The target was a DUF7683 domain-containing protein from an unclassified Pseudovibrio.

Target sequence: MPRLIRYFDKATEEERGSLFLINPDLKELQTIFAEPETQPMYDCWPIDSEKARLLRKFVSEDFVFDFSRHEYFLEYDTD

Starting antibody Fv, numbered sequentially along each chain: VH: EVQLVQSGAEVKKPGASVKVSCKASGYTFTTYFIYWVRQAPGQGLEWIGEIFPKLLITNFNEKFKSRATLTVDTSTSTAYLELSSLRSEDTAVYYCARINPDGYWGQGTLVTVSS VL: DIQMTQSPSSLSASVGDRVTITCKASQNVYSRLAWFQQKPGKAPKGLIYSAKYLQSGVPSRFSGSGSGTDFTLTISSLQPEDFATYYCQQHLWGTSTFGQGTKVEIK

Here is the predicted structure of the unmutated complex.
């Protein structure tokens, strides 16, 4: 689906990868990021450790966040 | 590194149109909004509108909605602002920007409208 | 329309001072607020995104706080290179507005 996490190296700002969310739900994303229901969330949202925890059910269990090395963003991308 | 490079300065007469280009590099062009902002001499920043290139979603400041057109060419990673029916009060520096997550701005394009 | 009111419109401070600039929205903009620095003759430069996140390459003396309607940019120890005009911008959805700007002059 069109919602993904894109992540970047903190030091170089280079994109290091991305992963699509598993069965994302817009209303739930709006709640997690404290956004109103009128927000379609096409823009880009930073993910801190608390948001990563709240997003866990949408993320493959073998994916590991490393906030010491990377910055993470919720994004919208369609093919 | 993220860069936004704009077309050169323009001199126009009242009633004409201007088209400013903004070539992006260093990031995935299609999935971030491009904002268009202007600054008249000695004044603050004024939002004109924005475009999401992937879906061609646009939002406009009502002040400009009837005269401004935002387009993109994804093959060249270039955004365009066209402003029609120019008046002397449209004299300003016009900027493109990607403001989220990080604020990166083009160098600005001076548009001078004079008779 | 959402109006953004910055305070103060200008200030003078000494090197080393703590500087606080506020931005007030006429309605809830949640965390969709950014801060920019602009020096004379230059394009604006990003400082803070999503109300509180420091843009890469920006000195840690800059910080942002707030949500909803009341936002603050703080410079913990003013440096000579911080002479500039500072703007806030809301970009909630469907509309975006800038504050009027705050000019910071170094004594």
């Amino acid at each position: 689906m069109p919602r993904l996490i894109r992540y970047f190296d903190k030091a170089t700002e280079e994109e290091r990868g991305s992963l699509f969310l598993i069965n994302p739900d817009l209303k739930e994303l709006q709640t997690i990021f404290a956004e109103p229901e009128t927000q379609p969330m096409y823009d880009c949202w930073p993910i801190d450790s608390e948001k990563a925890r709240l997003l866990r059910k949408f993320v493959s269990e073998d994916f590991v966040f490393d906030f010491s090395r990377h910055e993470y963003f919720l994004e919208y991308d369609t093919d | 590194e993220v860069q936004l490079v704009q077309s050169g300065a323009e001199v126009k007469k009242p009633g004409a149109s201007v088209k400013v280009s903004c070539k992006a590099s260093g990031y995935t062009f299609t999935t971030y909004f491009i904002y268009w902002v202007r600054q008249a001499p000695g004044q603050g920043l004024e939002w004109i509108g924005e475009i999401f290139p992937k879906l061609l979603i646009t939002n406009f400041n009502e002040k400009f909605k009837s005269r401004a057109t935002l387009t993109v060419d994804t093959s060249t990673s270039t955004a365009y602002l066209e402003l029609s029916s120019l008046r002397s009060e449209d004299t300003a520096v016009y900027y493109c920007a990607r403001i989220n997550p990080d604020g990166y701005w083009g160098q600005g394009t001076l548009v001078t409208v004079s008779s | 329309d959402i109006q953004m009111t910055q305070s103060p419109s200008s200030l003078s401070a000494s090197v080393g001072d703590r500087v606080t600039i506020t931005c007030k929205a006429s309605q809830n903009v949640y965390s969709r607020l950014a801060w920019f620095q602009q020096k004379p003759g230059k394009a604006p430069k990003g400082l803070i995104y999503s109300a509180k996140y420091l843009q890469s390459g920006v000195p840690s003396r800059f910080s942002g706080s707030g949500s909803g309607t009341d936002f603050t940019l703080t410079i913990s120890s003013l440096q000579p290179e911080d002479f500039a005009t500072y703007y806030c911008q809301q970009h909630l959805w469907g509309t975006s507005t800038f504050g009027q700007g705050t000019k910071v002059e170094i004594k």

Nothing was measured in the laboratory; all structures and outcomes were computational predictions.

## Mutant 1: VH Leu55

With tyrosine in place of VH Leu55, predicted binding was greatly weakened relative to the reference (the best design so far, here the starting Fv). Leucine had rested against target Tyr42 and Tyr76. The mutant could not be placed reliably, so crowding by the larger ring remained a conjecture.

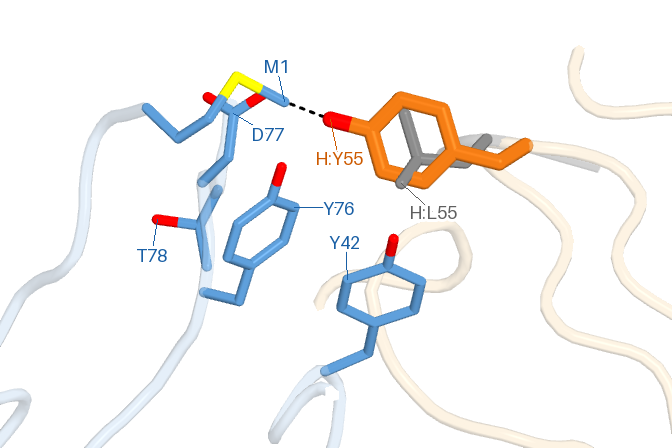
Tyrosine (orange) in place of VH Leu55 (gray), with target residues including Tyr42 and Tyr76 in blue. In every panel, a dashed line is a polar contact in that particular model; a bond that most other predictions lack is treated as absent in the text.

## Mutant 2: VH Thr31

Tyrosine in place of VH Thr31 produced far looser predicted binding than the reference. Threonine had touched target Asp77, but no dependable model of the new complex emerged to explain the loss.

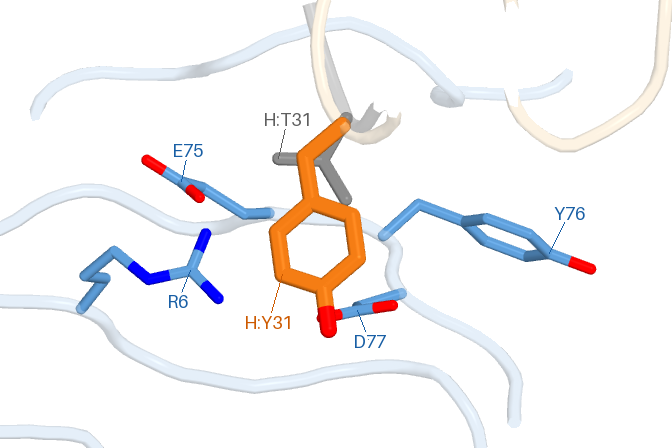
Tyrosine in place of VH Thr31, overlaid on the earlier pose near target Arg6 and Asp77.

## Mutant 3: VH Pro101

Consider glutamate in place of VH Pro101, which sharply worsened modelled binding. Proline had lain against target Cys44 and Phe73. The mutant's pose was uncertain, but a flexible, charged residue probably suited this nonpolar patch poorly.

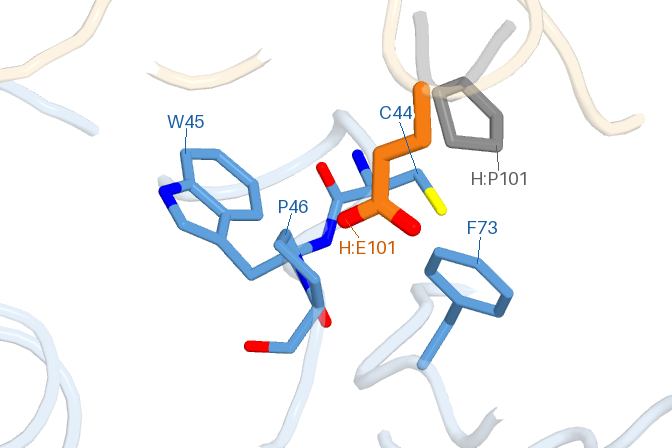
Glutamate in place of VH Pro101, overlaid on the earlier pose near target Cys44 and Phe73.

## Mutant 4: VH Tyr104

With glutamate in place of VH Tyr104, predicted binding fell far below the reference. Tyrosine had hydrogen-bonded to target Glu13, which another carboxylate might repel, although no reliable pose supported this inference.

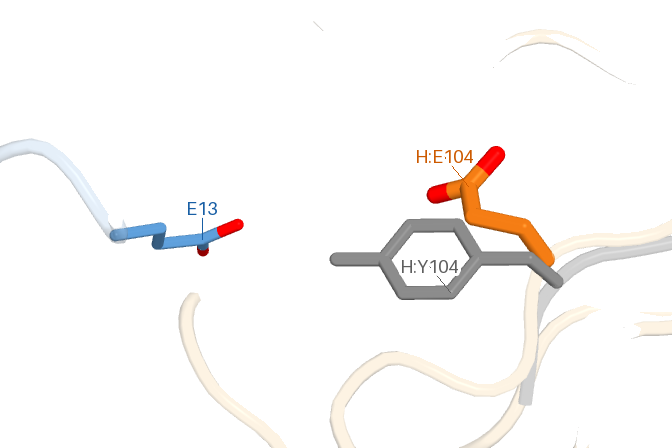
Glutamate in place of VH Tyr104, overlaid on the earlier pose near target Glu13.

## Mutant 5: VH Tyr104

Phenylalanine in place of VH Tyr104 produced tighter predicted binding, and this mutant became the reference. Removing the hydroxyl eliminated the hydrogen bond to target Glu13 and left the ring without a persistent target partner, so the contacts did not explain the gain.

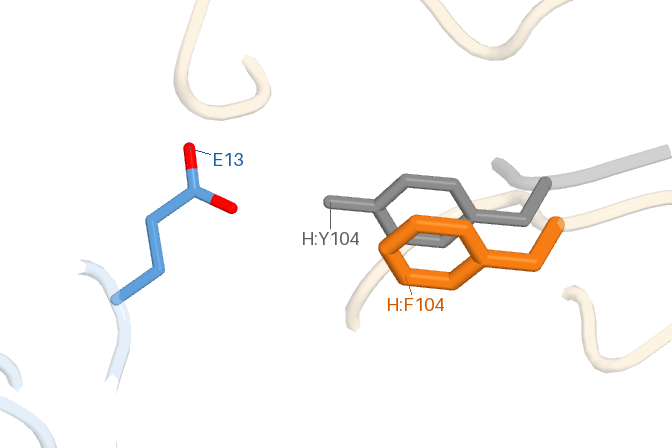
Phenylalanine in place of VH Tyr104, shown with target Glu13.

## Mutant 6: VL Leu92

Consider glutamate in place of VL Leu92, which greatly worsened computed binding. Leucine had packed against target Pro36 while its backbone hydrogen-bonded to target Gln39. The new arrangement was unresolved, but a charge was plausibly a poor partner for the proline ring.

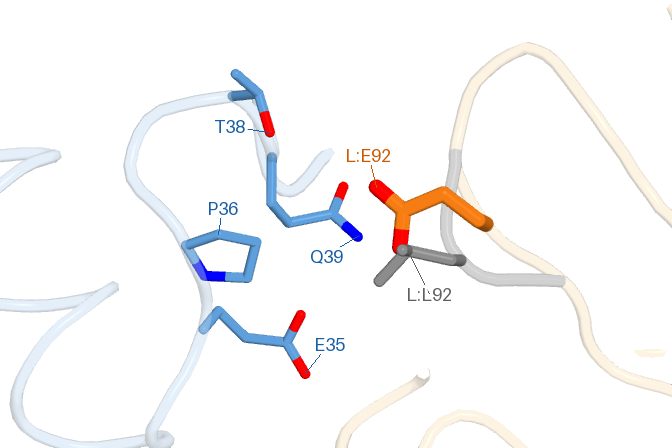
Glutamate in place of VL Leu92, overlaid on the earlier pose near target Pro36 and Gln39.

## Mutant 7: VL Tyr30

For aspartate in place of VL Tyr30, the prediction was much weaker binding than the reference. Tyrosine had covered target Glu35 and Pro36. Lost packing and repulsion from that glutamate were possible causes, though the mutant yielded no trustworthy pose.

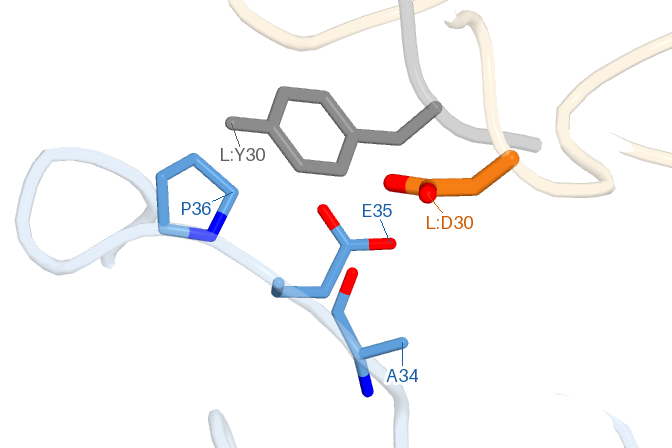
Aspartate in place of VL Tyr30, with target Ala34, Glu35 and Pro36.

## Mutant 8: VH Asp102

Arginine in place of VH Asp102 produced tighter modelled binding and was carried forward. Aspartate had made no lasting target contact, whereas arginine formed salt bridges with target Glu13 and Glu71. Its length and positive charge apparently complemented this acidic patch.

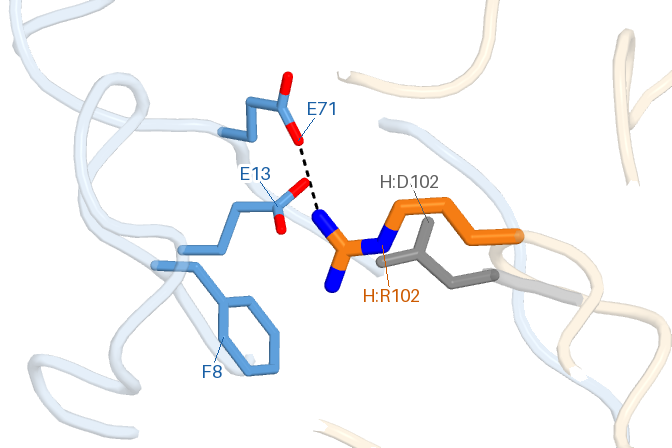
Arginine in place of VH Asp102, with target Phe8, Glu13 and Glu71.

## Mutant 9: VH Asn100

Consider arginine in place of VH Asn100, which severely worsened predicted binding. Asparagine had hydrogen-bonded to target Asp43 and the Cys44 backbone; arginine instead formed a salt bridge with Asp43. Although VL Tyr53 gained a hydrogen bond to target Asp48, VL Tyr30 lost target Glu35, and VL Leu92 lost target Pro36 and Gln39. The longer side chain may have displaced that part of the interface.

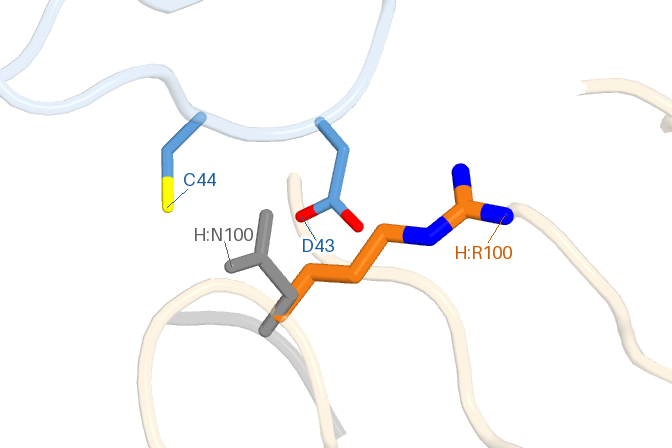
Arginine in place of VH Asn100, with target Asp43 and Cys44.

## Mutant 10: VL Trp93

With isoleucine in place of VL Trp93, computed binding was far weaker than the reference. Tryptophan had spanned target Pro40 and Tyr42, but isoleucine reached only Tyr42. VL Leu92 also lost both its contacts and VL Tyr30 lost target Glu35, suggesting that the large ring supported neighbouring interactions.

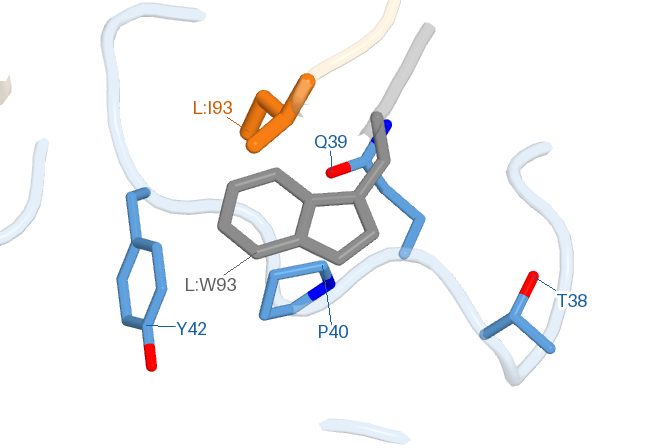
Isoleucine in place of VL Trp93, with target Pro40 and Tyr42.

## Mutant 11: VL Trp93

Threonine in place of VL Trp93 produced much looser predicted binding than the reference. It hydrogen-bonded to target Gln39 but gave up the packing on Pro40 and Tyr42, and VL Leu92 again disengaged. A small polar group seemingly could not replace the broad indole surface.

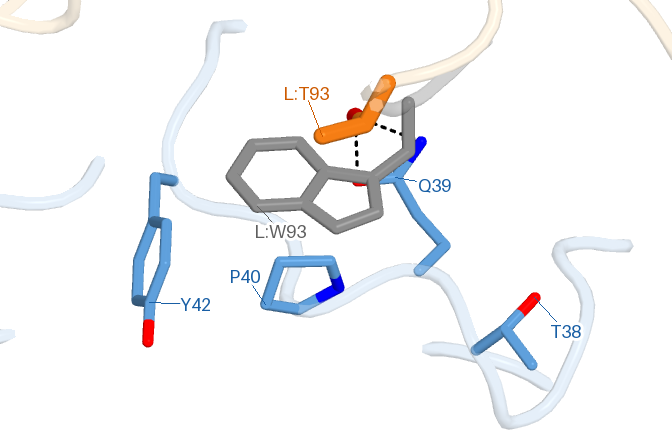
Threonine in place of VL Trp93, with target Gln39, Pro40 and Tyr42.

## Mutant 12: VH Thr31

Consider again tyrosine in place of VH Thr31, which now improved predicted binding and entered the reference. Instead of touching target Asp77, it packed against target Arg6 and Glu15, hydrogen-bonding to the latter. Packing on target Glu13 passed from VL Ser56 to VH Arg102. This design differed from mutant 2 only by VH Phe104 and Arg102, so one or both presumably allowed the ring to settle productively.

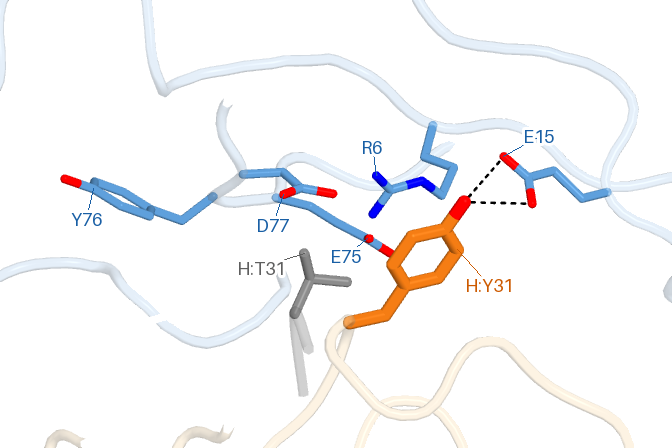
Tyrosine in place of VH Thr31, with target Arg6, Glu15 and Asp77.

## Mutant 13: VL Ser50

With phenylalanine in place of VL Ser50, modelled binding weakened relative to the reference. Serine had touched only target Pro46, while the ring also reached Cys44 and Trp45. However, among other shifts, VL Arg32 lost its contacts with those same two target residues, suggesting that the added bulk displaced a useful neighbour.

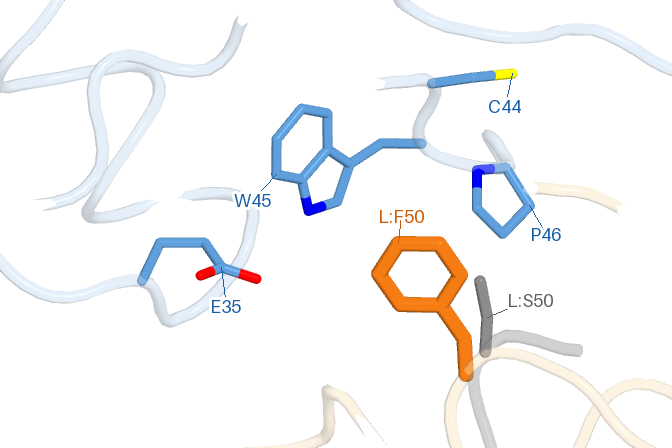
Phenylalanine in place of VL Ser50, with target Cys44, Trp45 and Pro46.

## Mutant 14: VH Phe104

Tyrosine in place of VH Phe104 produced roughly equivalent predicted binding, and the reference kept phenylalanine. The restored hydroxyl regained its hydrogen bond to target Glu13 without evident benefit. The earlier preference for phenylalanine thus appeared to depend on the surrounding sequence.

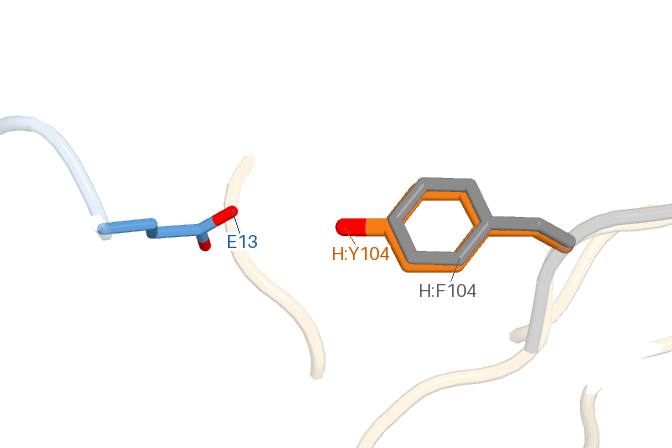
Tyrosine in place of VH Phe104, shown with target Glu13.

## Mutant 15: VH Phe52

Consider leucine in place of VH Phe52, which worsened computed binding. Phenylalanine had packed against target Tyr42 and Tyr76, whereas leucine only grazed Tyr42, and VH Phe33 lost that partner altogether. Hydrophobicity without the ring's reach seemed insufficient.

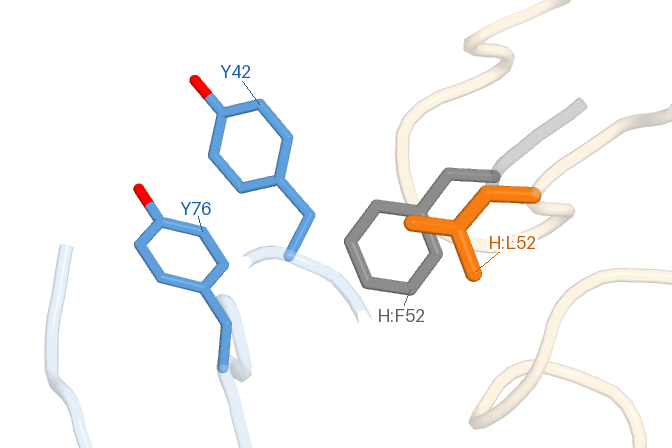
Leucine in place of VH Phe52, with target Tyr42 and Tyr76.

## Mutant 16: VH Tyr31

For serine in place of VH Tyr31, the prediction was weaker binding than the reference. Serine hydrogen-bonded to target Arg6 and Asp77, but tyrosine's packing and its bond to target Glu15 disappeared. The new polar contacts apparently did not compensate.

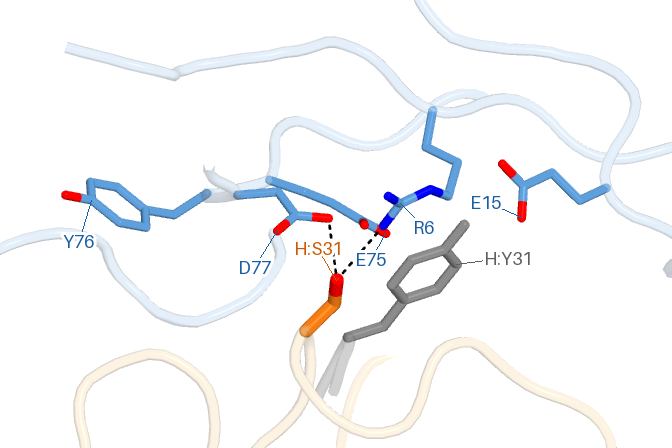
Serine in place of VH Tyr31, with target Arg6, Glu15 and Asp77.

## Mutant 17: VL Trp93

Leucine in place of VL Trp93 produced far looser modelled binding than the reference. It retained target Pro40 but not Tyr42, which also parted from VH Phe33. As with isoleucine and threonine, VL Leu92 lost its contacts, implying that these smaller residues could not hold the loop against the target.

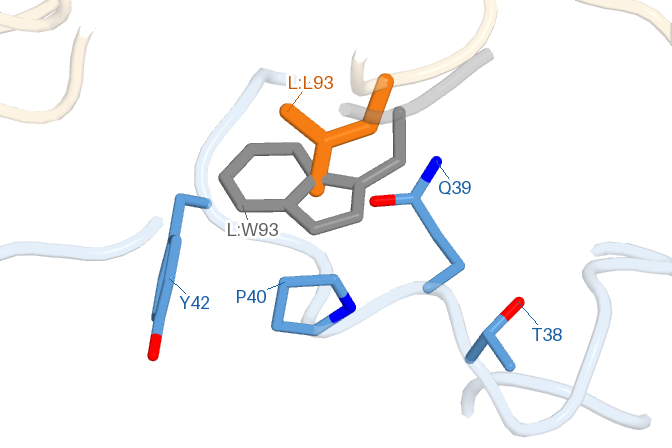
Leucine in place of VL Trp93, with target Pro40 and Tyr42.

## Mutant 18: VH Phe33

Consider tyrosine in place of VH Phe33, which worsened predicted binding. Both rings lay against target Tyr42 and Asp43, so the contacts offered no explanation, although burying a hydroxyl may have carried a cost.

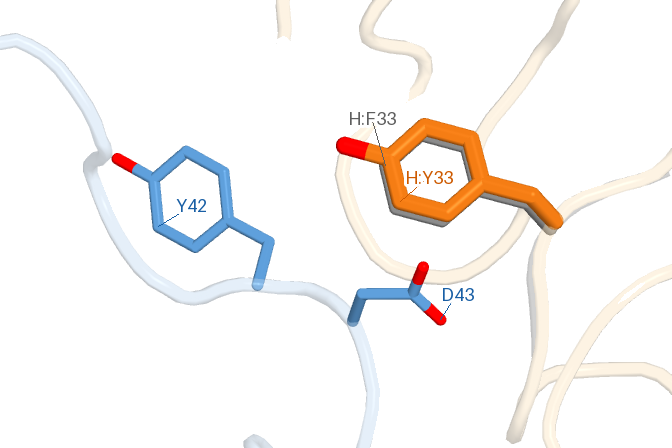
Tyrosine in place of VH Phe33, with target Tyr42 and Asp43.

## What the predictions favoured

The best design carried VH Tyr31, Arg102 and Phe104. Its interface was modelled with confidence, and its predicted binding far exceeded that of the starting Fv.

Final sequence: VH: EVQLVQSGAEVKKPGASVKVSCKASGYTFTYYFIYWVRQAPGQGLEWIGEIFPKLLITNFNEKFKSRATLTVDTSTSTAYLELSSLRSEDTAVYYCARINPRGFWGQGTLVTVSS VL: DIQMTQSPSSLSASVGDRVTITCKASQNVYSRLAWFQQKPGKAPKGLIYSAKYLQSGVPSRFSGSGSGTDFTLTISSLQPEDFATYYCQQHLWGTSTFGQGTKVEIK

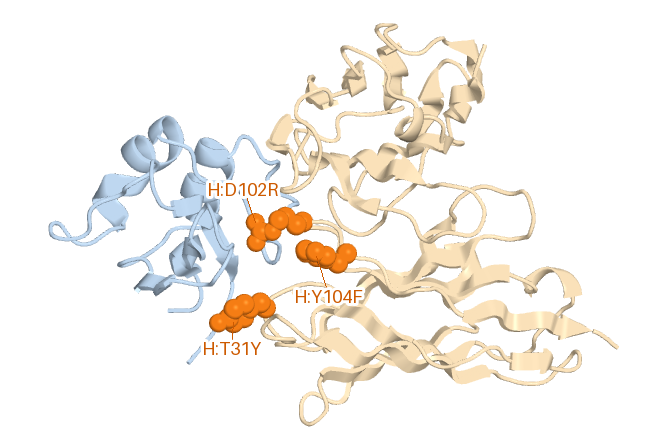
The final complex, with the target pale blue, the binder pale orange and the mutated side chains as orange spheres.

The predictions favoured close nonpolar packing around target Pro40, Tyr42 and Tyr76, supplied by VL Trp93 and VH Phe33, Phe52 and Leu55. Target Asp43, Cys44 and Phe73 were well served by compact, hydrogen-bonding VH Asn100 and rigid VH Pro101, while VL Tyr30 and Leu92 covered target Pro36. Gains came from a long cation at VH 102 facing target Glu13 and Glu71 and, with VH Phe104 and Arg102 present, from tyrosine at VH 31 against target Arg6 and Glu15. VH 104 ultimately accepted either phenylalanine or tyrosine.

The models disfavoured the acidic replacements at VH 101 and 104 and VL 30 and 92, smaller substitutes for the rings at VL 93 and VH 31 and 52, and added bulk at VH 33, 55 and 100 or VL 50. Even a new salt bridge or broader packing could be a poor trade when neighbouring contacts were lost.